# Side-chain replacements in a nanobody against thioredoxin

The target is a thioredoxin from the Bacteroidota/Chlorobiota group.

Target sequence: MKNFRDLKNSNTPLLVDFWADWCQPCKMMQPILKEVKHHFGDKVNIIKVNVDKNQVAAGRYMIQNIPTIMIFKNGNTVFKQAGVMQSASLINELNKHIL

Starting nanobody (numbered sequentially along the chain, as is the target): QVQLQESGGGLVQAGGSLRLSCTASGRTSSLYIMGWFRQAPGKEREFVATVEWSDGSTDYADSVKGRFTISRDNAKNTVYLQMNSLKPEDTAVYYCAALIIVSRRVRSYRSYWGQGTQVTVSS

The predicted pose of the binder on its target:
């Protein structure tokens, strides 16, 4: 099982979806992220972080608005955006960081 | 900025009832959802109930369905939780929470939390 720290520091880009159970629009990201994962396969890692269950992580990355998408590569934040993002936009953004 | 003020907690015998209130103040014109969460000692905070501010649609945790009713008064920016048939397992600090629309265009939201009110159900 891979933990967040290992995934964040990987050369493989890590996409993190910060969300909450009671945020219905946040749940729109689930099918979008499934499409993105299908597109990239093992070239990207995708996880979801529930901000209500992971308040330390939400605070560390200054998550004020939900949903928020962050992308990490080699331990660095390479993208951060609040709001619902479409799969085409996410695919375009992730392509900047593959190889 | 939004501030949330809970009231109505207390001590009650099993089988009894309590009604919690929570009033939102500050920048409340963009209220999206208000609701209640609870946290018992040594446990994670858990969802209890929510109401969508515009249309009154509700959602409940399975553990409280049929016993708890959430309602709202839009004019007073207040949400209520009517808790009936209370059980010792309902003992917890109850937190009011609100989601505020930050951007309709990109669909982003921000959460605010109250200080909590203690509910204790004795056997």
């Amino acid at each position: 099982m891979k933990n967040f720290r290992d995934l964040k520091n990987s050369n493989t880009p890590l996409l993190v979806d910060f969300w909450a159970d009671w945020c219905q629009p946040c749940k729109m990201m689930q099918p979008i992220l499934k499409e993105v994962k299908h597109h990239f396969g093992d070239k990207v890692n995708i996880i979801k972080v529930n901000v209500d269950k992971n308040q330390v992580a939400a605070g560390r990355y200054m998550i004020q608005n939900i949903p928020t998408i962050m992308i990490f590569k080699n331990g660095n934040t390479v993208f951060k955006q609040a709001g619902v993002m479409q799969s085409a936009s996410l695919i375009n953004e992730l392509n900047k960081h593959i190889l | 900025q939004v501030q949330l003020q809970e009231s109505g907690g207390g001590l009650v015998q099993a089988g009894g009832s309590l009604r919690l209130s929570c009033t939102a103040s500050g920048r409340t014109s963009s209220l999206y959802i208000m609701g209640w969460f609870r946290q018992a000692p040594g446990k994670e905070r858990e969802f209890v109930a929510t109401v969508e501010w515009s249309d009154g649609s509700t959602d409940y945790a399975d553990s409280v369905k049929g016993r708890f009713t959430i309602s709202r008064d839009n004019a007073k920016n207040t949400v209520y939780l009517q808790m009936n048939s209370l059980k010792p397992e309902d003992t917890a600090v109850y937190y009011c929470a609100a989601l505020i629309i930050v951007s309709r265009r990109v669909r982003s939201y921000r959460s605010y939390w109250g200080q909590g009110t203690q509910v204790t159900v004795s056997s």

All structures and outcomes here are computed predictions, and none has been tested experimentally.

## Trial 1: V106→T + S108→P

In the binder's CDR3, V106 lay against target G83 and made a backbone hydrogen bond with target V84, while S108 touched target A82. The pair of replacements was predicted to bind far worse than the starting design, which served as the reference.

No reliable binding pose emerged. Proline may have bent a stretch of backbone that runs along the target, but this trial could not separate the two replacements.

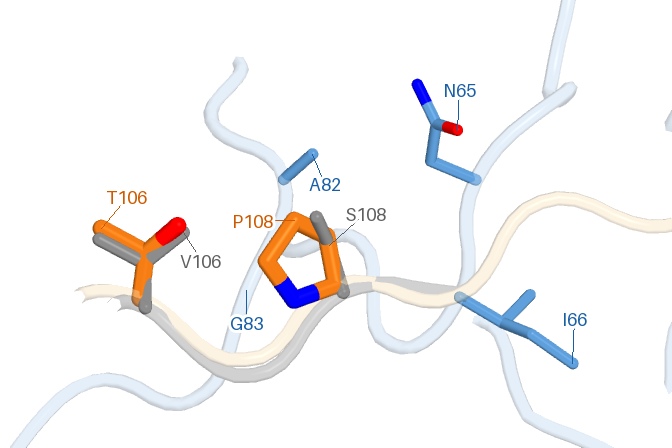
V106→T + S108→P near target N65, I66, A82 and G83, with old side chains gray, new ones orange and target residues blue, as in every close-up. In every panel, a dashed line is a polar contact in that particular model; the text goes by what most predictions agree on, which may be fewer bonds.

## Trial 2: Y32→N

Y32, in the binder's CDR1, rested against target P25. With asparagine there, the modelled interaction was about as strong as that of the reference, which stayed in place.

N32 made no consistent contact with the target. Aromatic rings often stack well on proline, but this contact apparently contributed little.

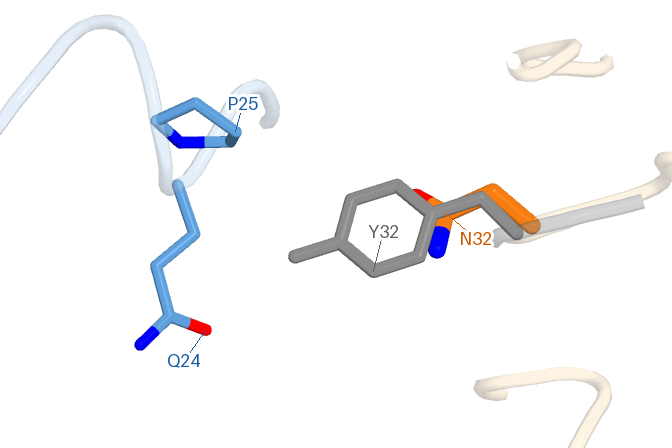
Y32→N beside target Q24 and P25.

## Trial 3: V106→P

This replacement changed only binder V106, the neighbor of target G83 and backbone partner of target V84. With proline in place, the binder was expected to bind worse than the reference.

The variant had no dependable pose. Proline lacks an amide hydrogen and restricts the backbone, and either feature could have upset the pairing with V84.

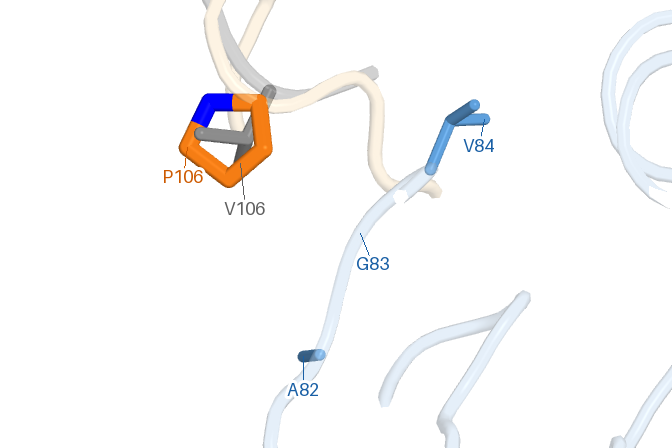
V106→P near target A82, G83 and V84.

## Trial 4: R110→E

R110, in the binder's CDR3, lay along target Q64 and hydrogen-bonded to target N65. Judged against the reference, the predicted effect on binding was a large reduction.

The complex could not be placed with confidence. Glutamate is shorter, oppositely charged and unable to donate side-chain hydrogen bonds as arginine does, so it may have suited these amides poorly.

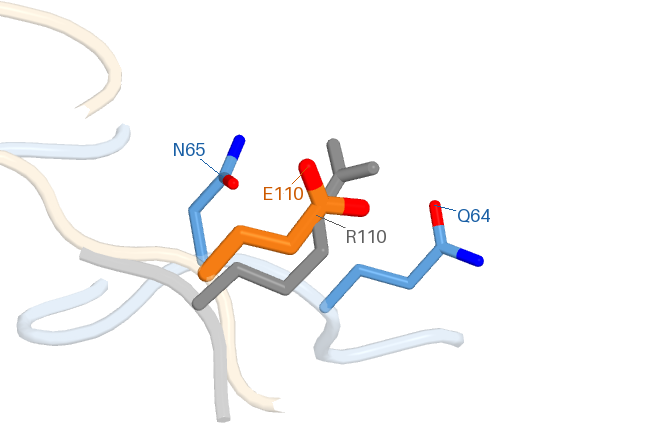
R110→E beside target Q64 and N65.

## Trial 5: A97→S + R110→F

Binder A97, at the base of CDR3, touched target W22, and binder R110 met target Q64 and N65. Together, the replacements sharply decreased the computed affinity.

Again the pose was uncertain. Phenylalanine cannot supply arginine's hydrogen bonds, which would fit the previous trial, but a polar serine beside W22 could also have been responsible.

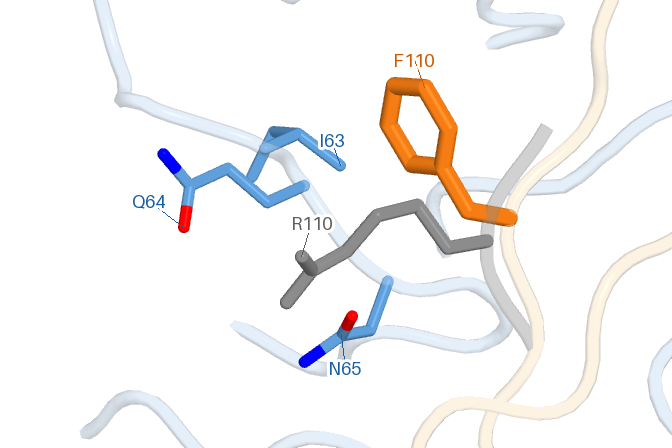
R110→F near target I63, Q64 and N65.

## Trial 6: S111→P

S111, toward the end of the binder's CDR3, touched target W22. The proline variant outperformed the reference in predicted binding and became the new reference.

P111 only grazed target W22, Q64 and I66, so its contacts did not explain the gain. Proline may have steadied the loop, or simply suited the largely nonpolar surroundings better than serine.

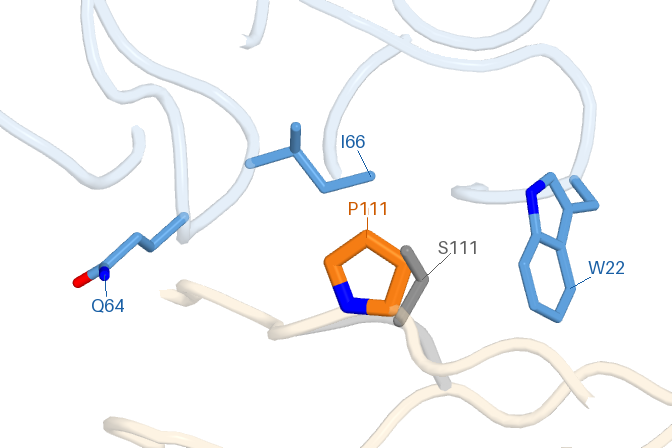
S111→P near target W22, Q64 and I66.

## Trial 7: Y109→K

Y109, in the binder's CDR3, sat against target P25 and shared a backbone hydrogen bond with target I66. In the predictions, the lysine variant fell far short of the reference.

It settled into no convincing pose. Lysine could in principle keep the backbone bond, so the likelier problem was putting a flexible, charged chain where a flat ring had covered nonpolar surface.

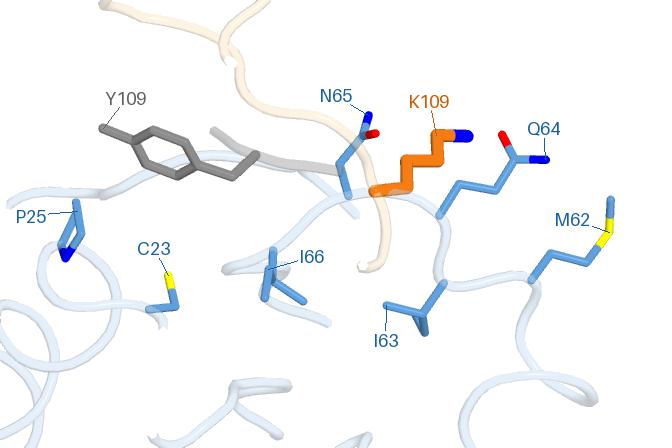
Y109→K laid onto the earlier design's pose, with target C23, P25, M62, I63, Q64, N65 and I66.

## Trial 8: P111→M

The binder's P111 had only glancing contact with target W22, Q64 and I66. With methionine, the modelled interaction was stronger than that of the reference, and this replacement was carried forward.

M111 nestled against target V51, I63, Q64 and I66 and formed a backbone hydrogen bond with Q64. Elsewhere, binder L99 reached target I66, and binder framework residue R45 touched and hydrogen-bonded to target Q55. Methionine probably filled a hydrophobic recess beyond the reach of serine or proline, while restoring the amide hydrogen that proline lacks.

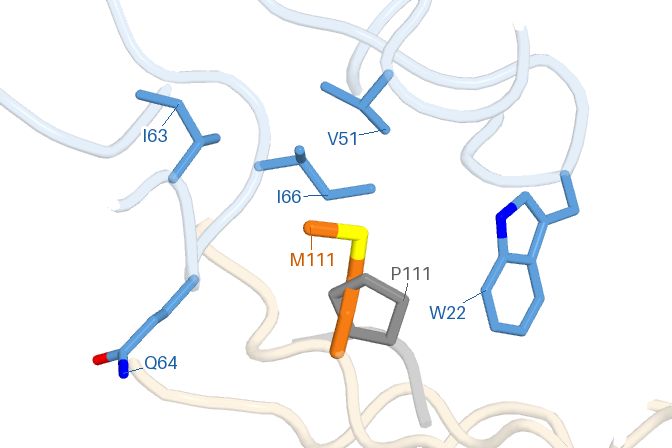
P111→M among target W22, V51, I63, Q64 and I66.

## Trial 9: T50→V

T50, in the binder's CDR2, was one of several residues surrounding target W22. With valine there, the binder was expected to bind far worse than the reference.

V50 had no lasting target contact, and binder I33 also lost touch with W22. Valine is nearly the same shape as threonine, so the hydroxyl may have helped organize this pocket, although no hydrogen bond from it to the target was seen.

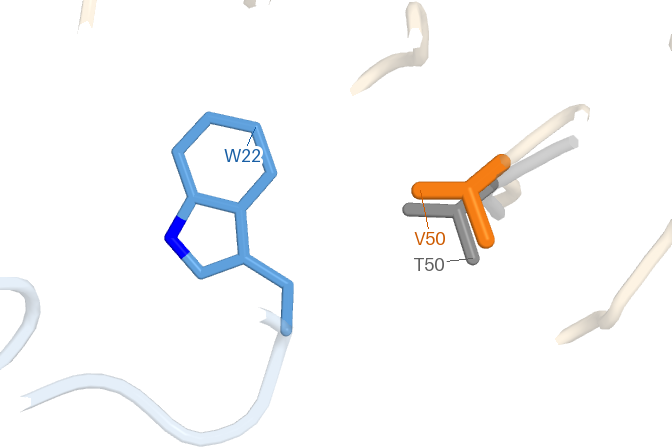
T50→V beside target W22.

## Trial 10: R107→L + S108→V

In the binder's CDR3, R107 lay against target P25 and M28, while S108 just brushed target N65, I66, A82 and G83. The predicted effect was an improvement in binding, and the pair entered the reference.

L107 touched target P25, M28 and V84, and V108 sat firmly against target N65 and A82. Binder R45 lost its hydrogen bond to target Q55, and binder V106 its contact with target G83. Leucine plausibly suited its nonpolar patch better than arginine, and valine offered more surface than serine, but neither was tested alone.

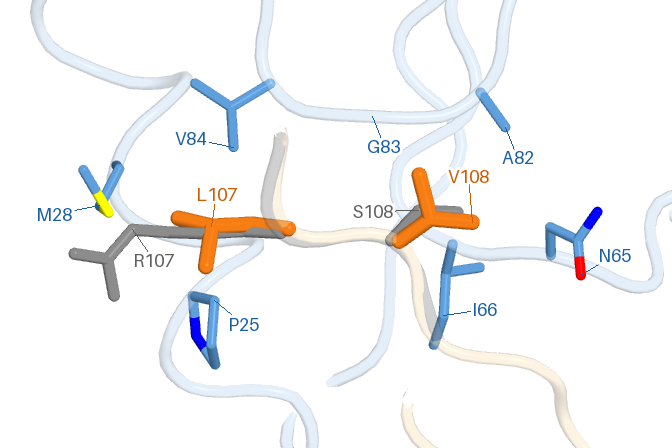
R107→L + S108→V with target P25, M28, N65, I66, A82, G83 and V84.

## Trial 11: I100→V + V106→T

Binder I100, in CDR3, had no regular target contact, and binder V106 now held only its backbone bond to target V84. The replacements left the computed affinity essentially unchanged and were not kept.

V100 stayed clear of the target, and T106 preserved the bond. Neither side chain appeared to be doing much at the interface.

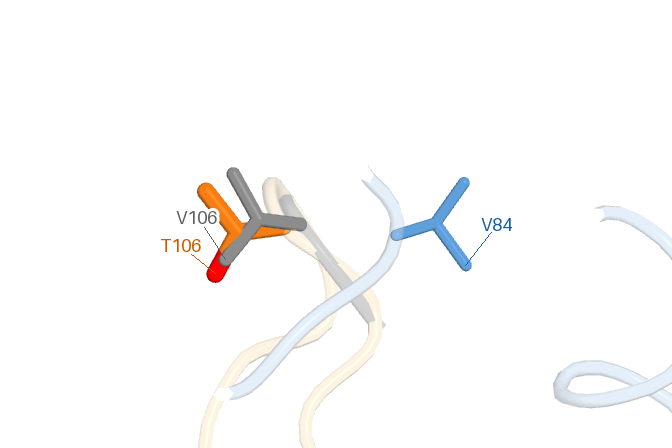
V106→T beside target V84.

## Trial 12: A97→I

The small binder residue A97 sat directly against target W22. The isoleucine variant was far behind the reference in predicted binding.

I97 still touched W22, and binder M111 gained a contact with it, but binder T50 and W113 lost theirs. The bulkier side chain probably crowded the tryptophan out of its usual seat. More hydrophobic bulk seems useful only where there is room for it.

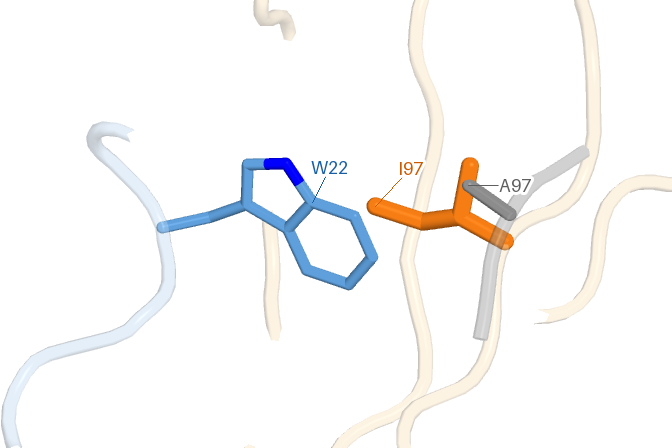
A97→I beside target W22.

## Trial 13: V106→T

Here binder V106, the backbone partner of target V84, was replaced by itself. The variant was predicted to perform much like the reference, which was retained.

T106 kept the hydrogen bond. With valine and threonine tolerated and proline disfavored, this position seemed to matter mainly for its backbone. That also made S108→P the likelier cause of the loss in trial 1, although the surrounding sequence had since changed.

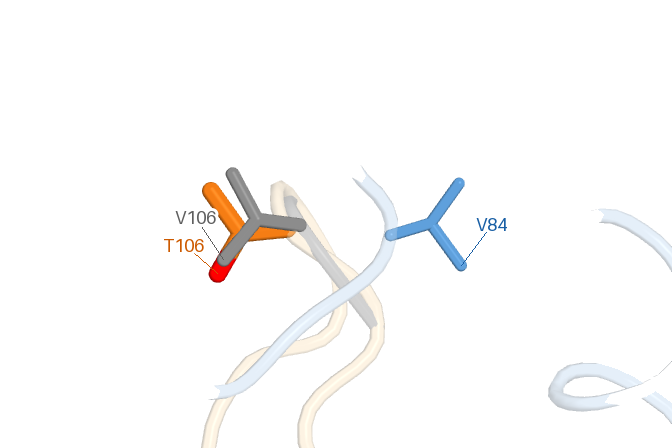
V106→T alone, next to target V84.

## Trial 14: L99→H + V108→T

In the binder's CDR3, L99 touched target W22, C23 and I66, and V108 touched target N65 and A82. Carrying both replacements, the binder formed a far weaker modelled interaction than the reference.

H99 kept W22 and C23 but lost I66, while T108 kept N65 and traded A82 for G83. Binder Y109 gained target C23, binder Y32 left target P25, and binder W113 moved from target W22 to D52. Added polarity at two largely nonpolar sites may have unsettled the interface, though the share of each is unknown.

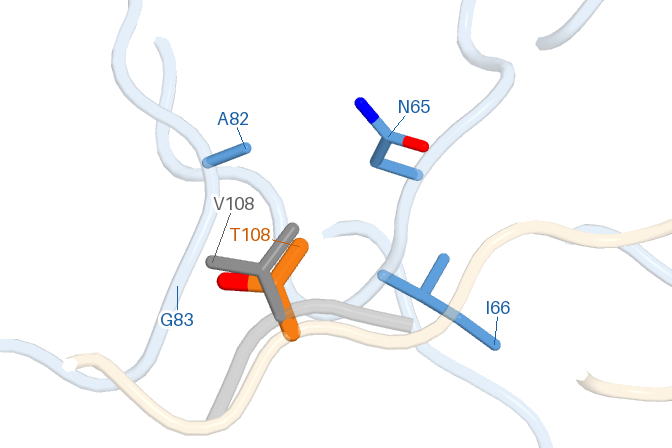
V108→T near target N65, I66, A82 and G83.

## Trial 15: R105→G

R105, in the binder's CDR3, did not consistently touch the target. With glycine in its place, the binder was expected to bind about equally well, and the reference stood.

G105 made no regular contact either. Losing a charge and gaining flexibility apparently mattered little away from the target surface.

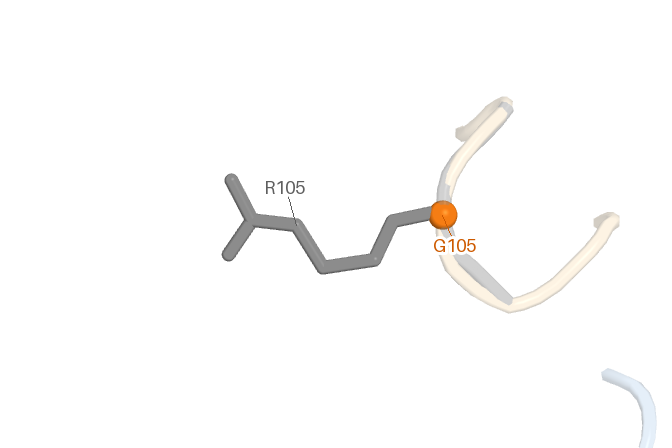
R105→G, with no target residue close enough to be drawn.

## Trial 16: S103→N

Binder S103, also in CDR3, lacked any persistent target contact. The predicted effect of asparagine on binding was neutral, so the reference was unchanged.

N103 likewise stayed off the target, probably leaving one small polar side chain as suitable as the other.

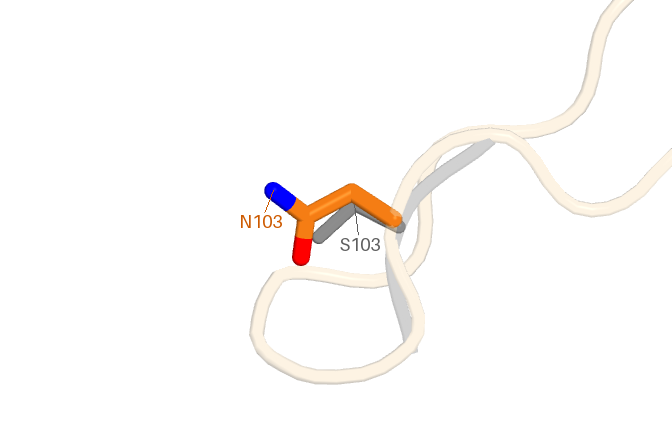
S103→N, with no target residue near enough to show.

## Trial 17: L107→F

Binder L107 covered target P25, M28 and V84. Phenylalanine did not appreciably alter the computed affinity, and leucine was retained.

F107 touched the same residues. The patch seemed open enough to accept a ring, with no extra benefit from it.

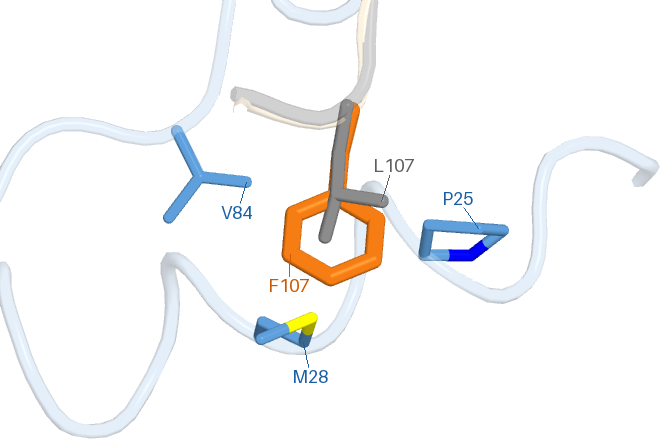
L107→F against target P25, M28 and V84.

## What this target wants from a binder

The best design overall was the one from trial 10, carrying R107→L + S108→V + S111→M relative to the start. It was predicted to bind far better than the starting nanobody, with a confidently modelled interface.

Final sequence: QVQLQESGGGLVQAGGSLRLSCTASGRTSSLYIMGWFRQAPGKEREFVATVEWSDGSTDYADSVKGRFTISRDNAKNTVYLQMNSLKPEDTAVYYCAALIIVSRRVLVYRMYWGQGTQVTVSS

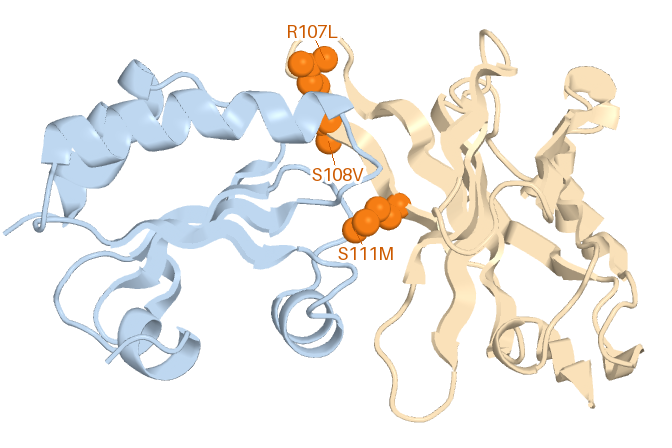
The whole final complex, with the target pale blue, the binder pale orange and the side chains that differ from the start as orange spheres.

The predictions favor a closely fitted pocket for target W22, lined by binder I33, F37, T50, A97, L99 and W113. They support keeping threonine at 50 and a small residue at 97, since valine and isoleucine, respectively, were very costly. Leucine is the safer choice at 99, though histidine was tried only in a pair.

They also favor a CDR3 that hydrogen-bonds through its backbone at 106, 109 and 111 to target V84, I66 and Q64, respectively. Along that stretch, the preferred side chains are leucine or phenylalanine at 107 over target P25, M28 and V84, valine at 108 by target N65 and A82, tyrosine at 109 on target P25, and arginine at 110 by target Q64. At 111, a long hydrophobic methionine reaching target V51, I63 and I66 did best.

The predictions argue against proline at 106 and probably 108, lysine at 109, glutamate at 110, and making 99 and 108 more polar together. Binder positions 32, 100, 103 and 105 tolerated the replacements tried, but offered no predicted gain.